Tuning a nanobody against YfdD

The starting design is a 115-residue nanobody modelled on its target, the UPF0223 protein YfdD from Bacilli. Every structure and binding effect described here is computed, not measured.

Target: MKENYNYPLDLSWSTTEMTEVLSFFNQVEKFYESKVEKEVFLESYNAFKKIVPSKMQEKQLGRDFELSSGYSLYHAVKEVKASGKRFVSADKA

Starting nanobody: QLQLVESGGGLVQAGGSMRLSCAASRNIINYIVGWHRQAPGKQRELVAKIDGTSPEYADSVKGRFTISRDNTKNTVYLQMNSLKVEDTAVYYCAANLKGSINAYWGQGTQVTVSS

The two are predicted to dock like this:
């Protein structure tokens, strides 16, 4: 797991909301660093969308997270949704 | 650009106490400031945050940890009492303006609680 890069967060979110956003970022990290279970990943994404329902905000968070971590939220969600497998990981070229 | 520097971490025996400091490079009166921690192999988690004078804590630390701020010193503190081995982690200070998603993070300070 990568250490000490900035997460884009709104600290005004409740503790529950912040936990769910961080959990989704962790799912994206696992997608790139190892693998994720499709159902678990998508449940986490859906919880994240309830907290960040605006597509504009989601894109901003995704851009900021990618600048910090190198991981694309958009690519991860797209690949997991498209996969027919129970476990999904980033295709390392 | 807001810079945050954590200090005060180290080794402590279970049951002990430790105080962490987060020094900000400028005035933080309009910022929400929080402490997060990350143990090896685990996701980063909120420990405590303070909005103005209103603190909020994760359930795992309630009654043991106290967050406070001194706006005249641009510093936020985390007093940790009754420390447990499971509190072992790198502790990160984070801050953002209210309504912003652009949080600033420090480099972290290691806290190790030995049994």

Residues are numbered sequentially along each chain, without an antibody numbering scheme.

The nanobody sits along the target's loop from Asn4 to Ser14 and its neighbouring helices, holding much of the loop by the backbone. In CDR3, Asn96 hydrogen-bonds to the main chain of target Leu9 and Leu11, while Ile101 pairs backbone to backbone with target Leu9 and rests against Gln60 and Leu61. In CDR2, Lys49 bonds to the backbone of target Leu11 and Trp13, and Glu56 to both backbone and side chain of target Thr15. Ile32 of CDR1 covers target Leu11 and Ser12. The framework also takes part, with Trp105 lying against target Asn6, Tyr7 and Leu9, and Leu46 against target Thr15 and Met18.

Each round applies one or more swaps to the baseline, the best design so far.

1. G99T ranks lower than the starting design. Gly99 in CDR3 only grazes target Asp10 and Ser12, and the threonine variant cannot be placed reliably. A branched side chain may restrict a loop shape that glycine allows.

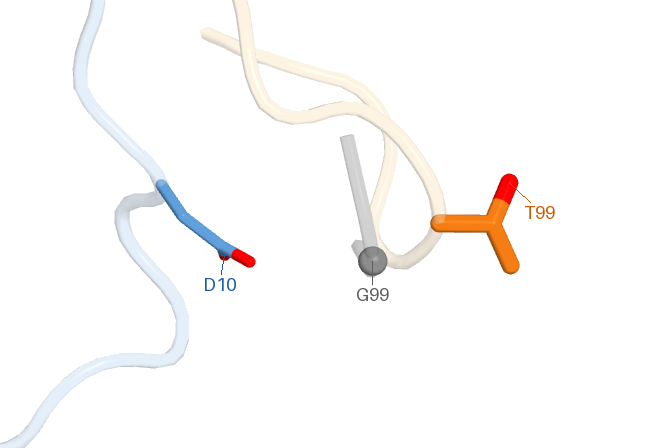
G99T beside target Asp10, with the old side chain in gray, the new one in orange and the target in blue. Only one of the repeated predictions is pictured each time, with dashes for its possible hydrogen bonds; the text counts only contacts that most of the models share.

2. N96Q leaves the modelled interaction about the same and is not kept. The longer amide retains the bond to the backbone of target Leu11 but trades the one to Leu9 for a bond to Asp10. Binder Trp105 also stops packing against target Tyr7. Gains and losses appear to cancel.

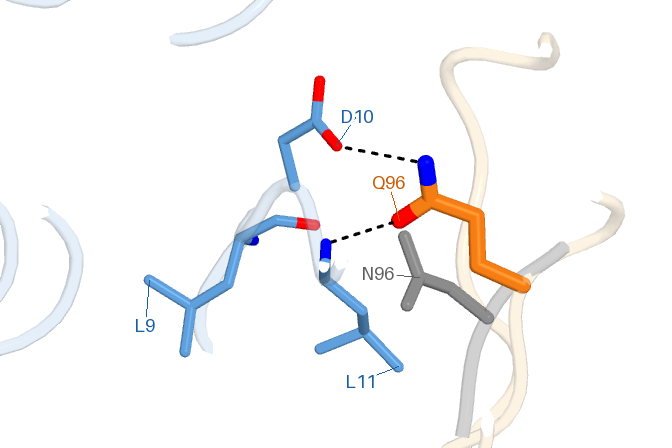
N96Q with target Leu9, Asp10 and Leu11.

3. With E56I/A95R/G99N, the modelled interaction gets weaker. Isoleucine has no polar group to replace the carboxylate of Glu56 beside target Thr15, and arginine brings bulk and charge where Ala95 just reaches target Leu11. No dependable pose emerges, and the cause cannot be pinned on one swap.

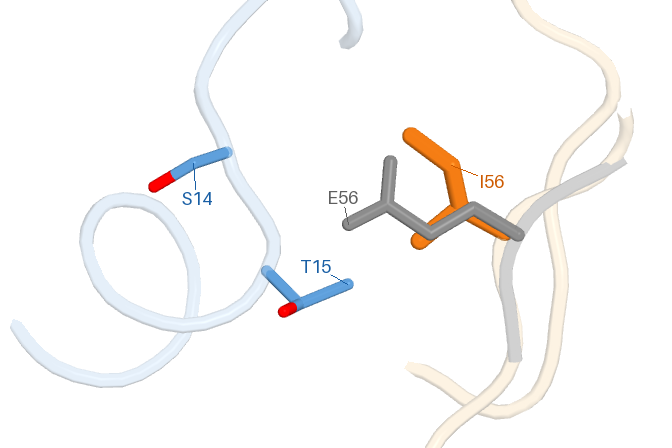
E56I near target Ser14 and Thr15, with the variant laid onto the baseline's pose.

4. E56P ranks lower, with an uncertain binding geometry. Proline cannot make glutamate's hydrogen bonds to target Thr15, and it also constrains the CDR2 backbone. Either effect could account for the drop.

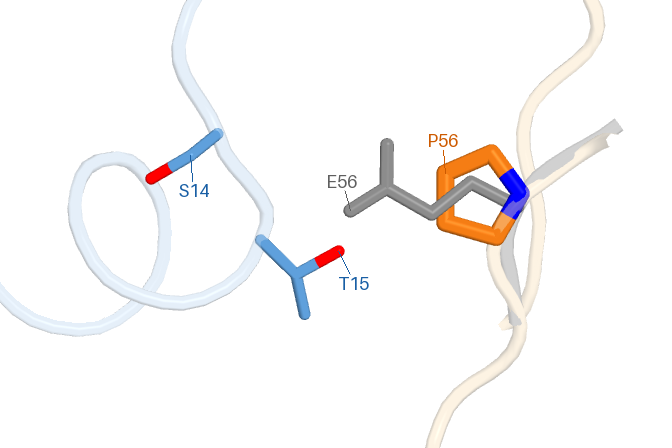
E56P beside target Ser14 and Thr15.

5. I32F/E56N/S100R weakens the modelled interaction, and the new contacts are unclear. Phenylalanine may be too large for the spot Ile32 fills against target Leu11 and Ser12, while asparagine may fall short of target Thr15. Arginine also replaces a small CDR3 serine at the edge of target Leu9 and Asp10.

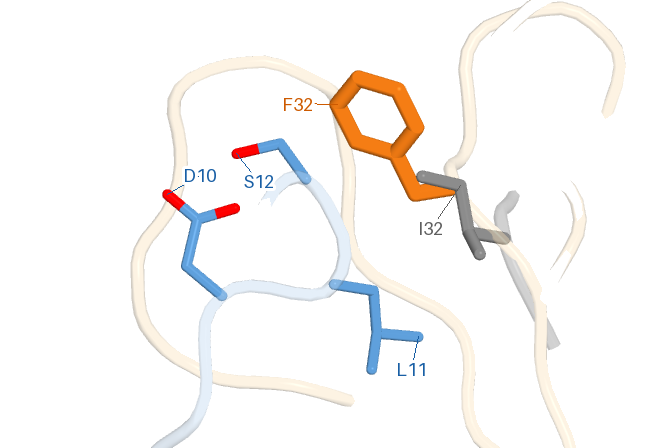
I32F with target Asp10, Leu11 and Ser12.

6. K49N/E56L/S100H ranks below the baseline and has no trustworthy pose. Lysine's long, amine-tipped side chain suits the backbone carbonyls of target Leu11 and Trp13, which asparagine may not reach. Leucine removes a second hydrogen-bonding side chain from CDR2, and the histidine's share cannot be separated out.

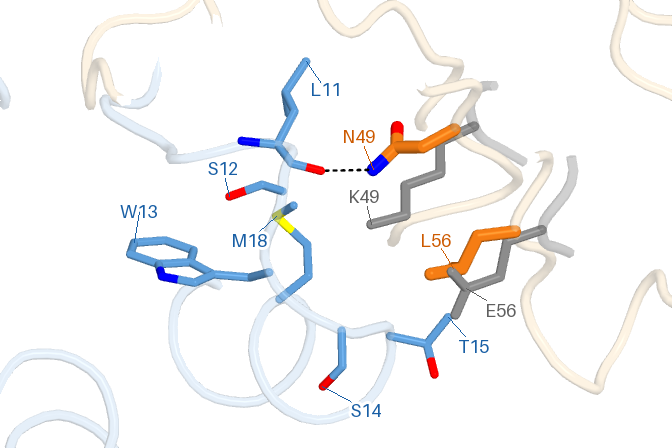
K49N and E56L along target Leu11 to Thr15, with Met18.

7. The modelled interaction is weaker with I32N/N96H/S100A. A polar amide replaces the isoleucine that covers target Leu11, and a ring replaces the amide bonded to the backbone of target Leu9 and Leu11. Both could disturb the fit, though the variant's placement is too doubtful to show how.

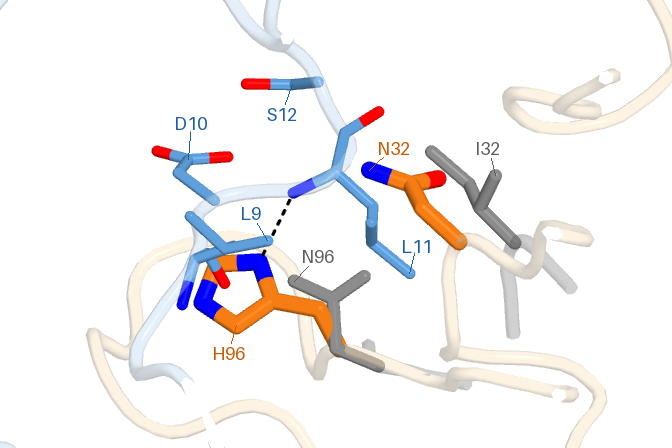
N96H and I32N beside target Leu9 to Ser12.

8. G34L/S100H/A103Y ranks lower. All three original residues are small and make only glancing contact: Gly34 with target Leu11, Ser100 with Leu9 and Asp10, and Ala103 with Tyr7 and Leu9. Enlarging them together may crowd the target loop, and the model settles on no clear arrangement.

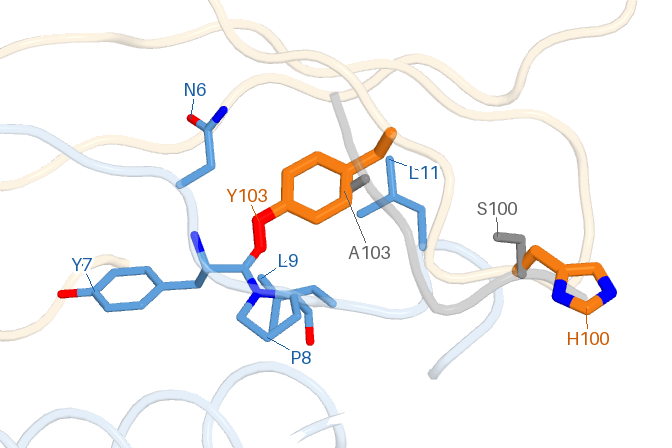
A103Y and S100H with target Asn6 to Leu9 and Leu11.

9. G99E/I101Y/A103F gives a weaker modelled interaction and no reliable placement. Glutamate could be repelled by target Asp10, tyrosine may not fit where Ile101 meets target Gln60 and Leu61, and phenylalanine adds another ring near target Tyr7. This round cannot distinguish among these explanations.

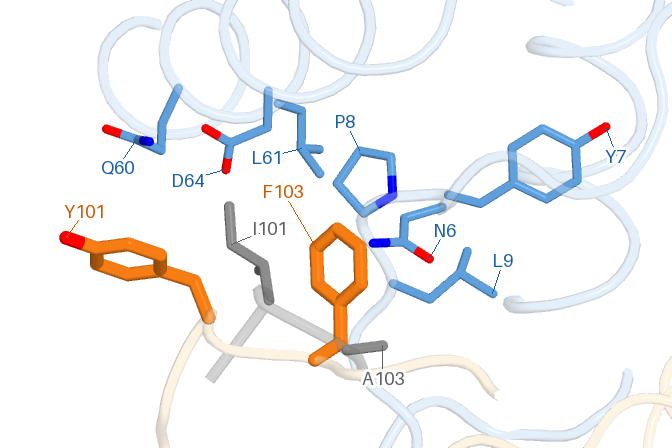
I101Y and A103F laid onto the baseline's pose, near target Tyr7, Leu9, Gln60 and Leu61.

10. N96Q/G99K/S100R ranks lower, and its contacts are unresolved. Since N96Q alone is neutral, suspicion falls on the two long, basic side chains or on the combination. Adding positive charge near target Asp10 does not guarantee a useful salt bridge.

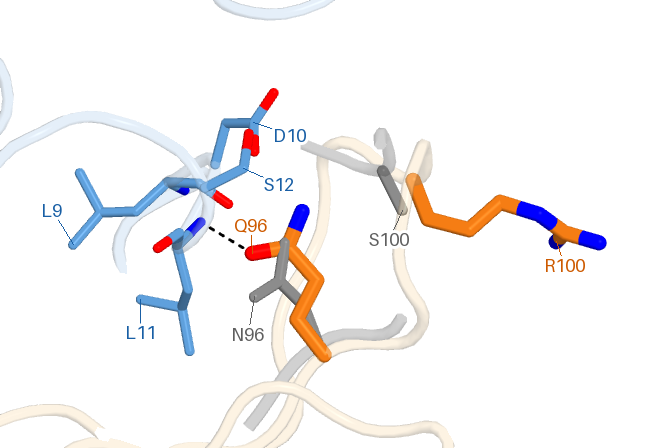
N96Q and S100R beside target Leu9 to Ser12.

11. G34L on its own makes the modelled interaction weaker. Gly34 of CDR1 lies just within reach of target Leu11, and leucine there leaves the pose in doubt. The absence of a side chain probably provides room that the target or neighbouring binder residues need.

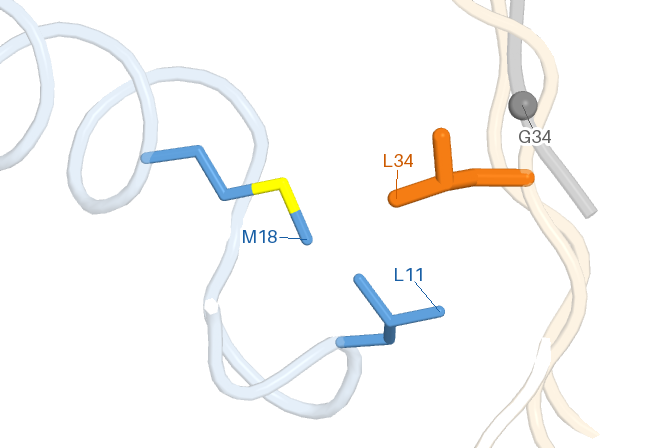
G34L with target Leu11 and Met18.

12. I101T ranks higher and becomes the baseline. Threonine keeps the backbone pairing with target Leu9 and the contact with Leu61, gives up Gln60, and now nestles against Leu9 and Trp13. Branched like isoleucine but smaller and more polar, it may fit better where the target's loop meets the helix. Elsewhere, binder Gln43 gains a hydrogen bond to target Ser23, while binder Trp105 loses its packing with target Tyr7.

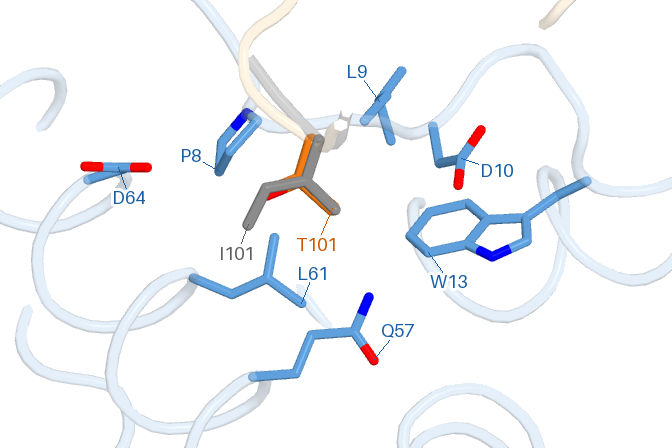
I101T among target Pro8, Leu9, Asp10, Trp13 and Leu61.

13. K49N/Y57F/G99N ranks far lower than the new baseline, with no credible pose. Shortening Lys49 again threatens the bonds to the backbone of target Leu11 and Trp13. However, Gly99 is replaced too, and Tyr57, which skims target Thr15, loses its hydroxyl, so the lysine cannot take sole blame.

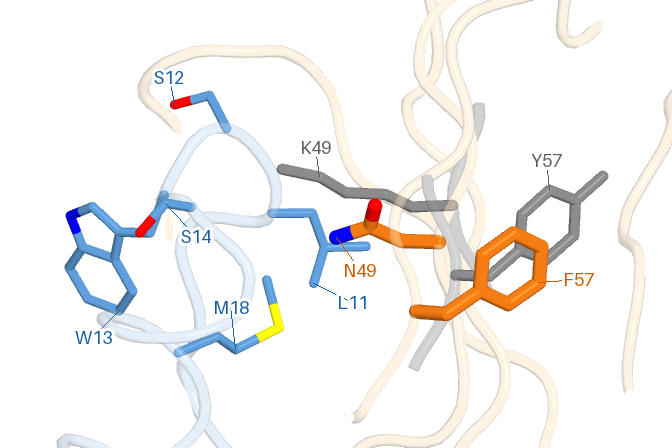
K49N and Y57F with target Leu11 to Ser14 and Met18.

14. K98R makes little difference to the ranking and is set aside. Both basic side chains only brush target Ser12, suggesting that this CDR3 position is peripheral in this baseline. The bond from binder Gln43 to target Ser23 disappears without evident cost.

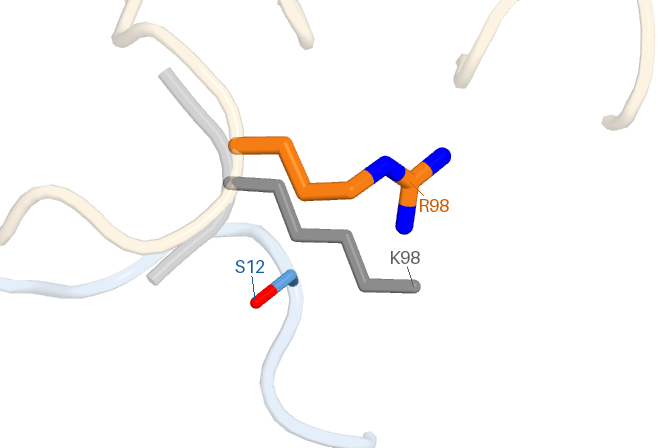
K98R beside target Ser12.

15. A95W weakens the modelled interaction. Ala95 has only marginal contact with target Leu11, and the tryptophan variant cannot be positioned with confidence. The large indole plausibly disrupts packing at the base of CDR3.

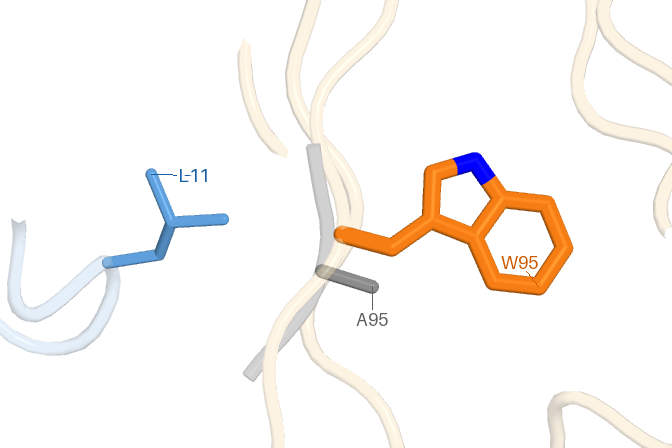
A95W near target Leu11.

16. With G34S/E56I/A94M, the modelled interaction gets much weaker. Gly34 and Ala94 both border target Leu11, so larger residues may crowd it. In this baseline Glu56 only grazes target Ser14 and Thr15, and with the variant's pose uncertain, the contacts do not explain so large a drop.

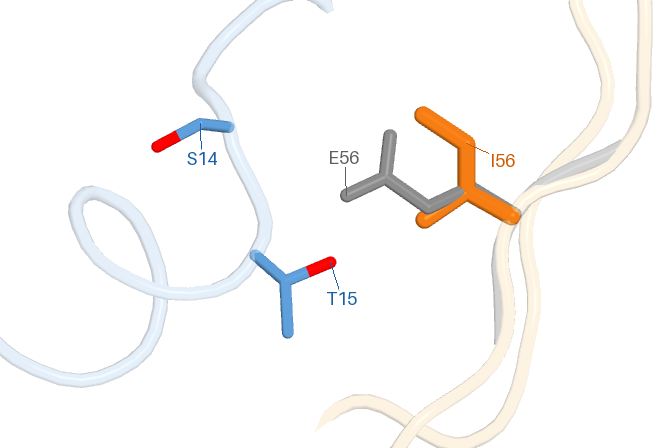
E56I overlaid on the baseline's pose, with target Ser14 and Thr15.

17. N102H ranks about level with the baseline, which stays in place. Either residue at this CDR3 position makes scant contact with target Leu9. Binder His36 and Thr101 stop packing against that leucine, and binder Gln43 loses its bond to target Ser23, with no clear effect.

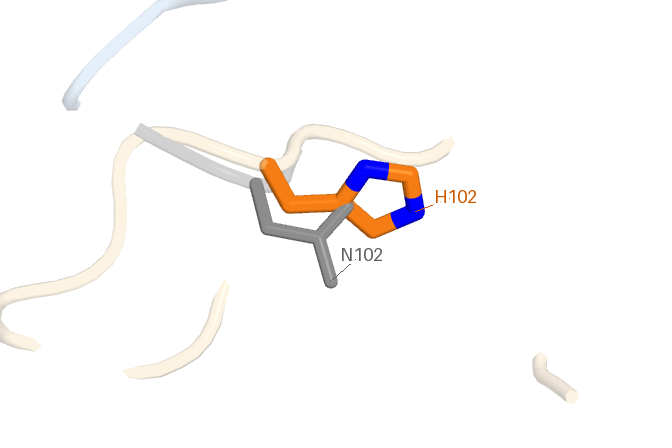
N102H, with no target residue close enough to be drawn.

18. N96G/K98R/A103T makes the modelled interaction much stronger, and all three swaps are kept. Glycine gives up the bonds from Asn96 to the target backbone, but Thr103 now bonds to the backbone of target Leu9 and lies against Leu11. Arg98 rests on target Ser12, and the backbone of binder Gly99 bonds to target Asp10. Binder Thr101 exchanges its backbone pairing with target Leu9 for packing against Pro8 and Asp10, while binder His36 loses its packing with target Met18. Removing the asparagine side chain may let CDR3 resettle, with Thr103 taking over its role. K98R alone is neutral, but the individual contributions here are unknown.

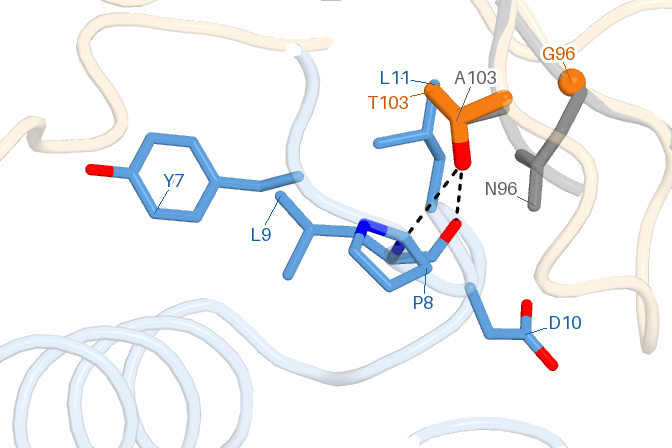
A103T and N96G along target Tyr7 to Leu11.

The best design overall carries N96G/K98R/I101T/A103T. It ranks far higher than the start, and its interface is predicted with confidence.

Final nanobody: QLQLVESGGGLVQAGGSMRLSCAASRNIINYIVGWHRQAPGKQRELVAKIDGTSPEYADSVKGRFTISRDNTKNTVYLQMNSLKVEDTAVYYCAAGLRGSTNTYWGQGTQVTVSS

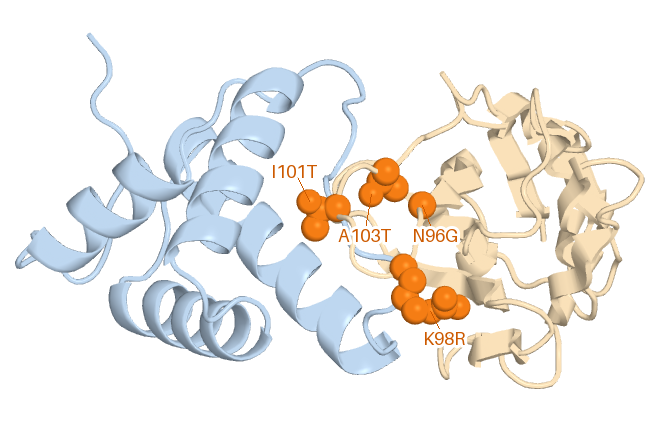
The whole final complex, with the target in pale blue, the binder in pale orange and the side chains that differ from the start as orange spheres.

The predictions favor a binder that hydrogen-bonds to the backbone of YfdD's loop and fits closely around target Leu9 and Leu11. In CDR3, that means compact residues: threonine at 101, against target Pro8 to Asp10, Trp13 and Leu61, and threonine at 103 together with glycine at 96. Arg98 accompanies that pair but brings no gain alone. Position 99 is best left as glycine, since every variant replacing it ranks lower, although only G99T isolates the effect.

Outside CDR3, the favored design keeps aliphatic Ile32 over target Leu11, the long amine of Lys49 at the backbone of target Leu11 and Trp13, and acidic Glu56 at target Thr15. Of these, only position 56 is tested alone. The unchanged framework completes the predicted interface: His36 and Trp105 meet target Leu9, Leu46 meets Thr15 and Met18, Gln43 bonds to Ser23, and Arg44 and Tyr92 contact Asn4.

The predictions disfavor bulk at binder positions 34 and 95, proline at 56, and the tested combinations that load CDR3 positions 99 to 103 with aromatic or charged side chains. On this target, a small residue making little contact does not necessarily mark a space to fill.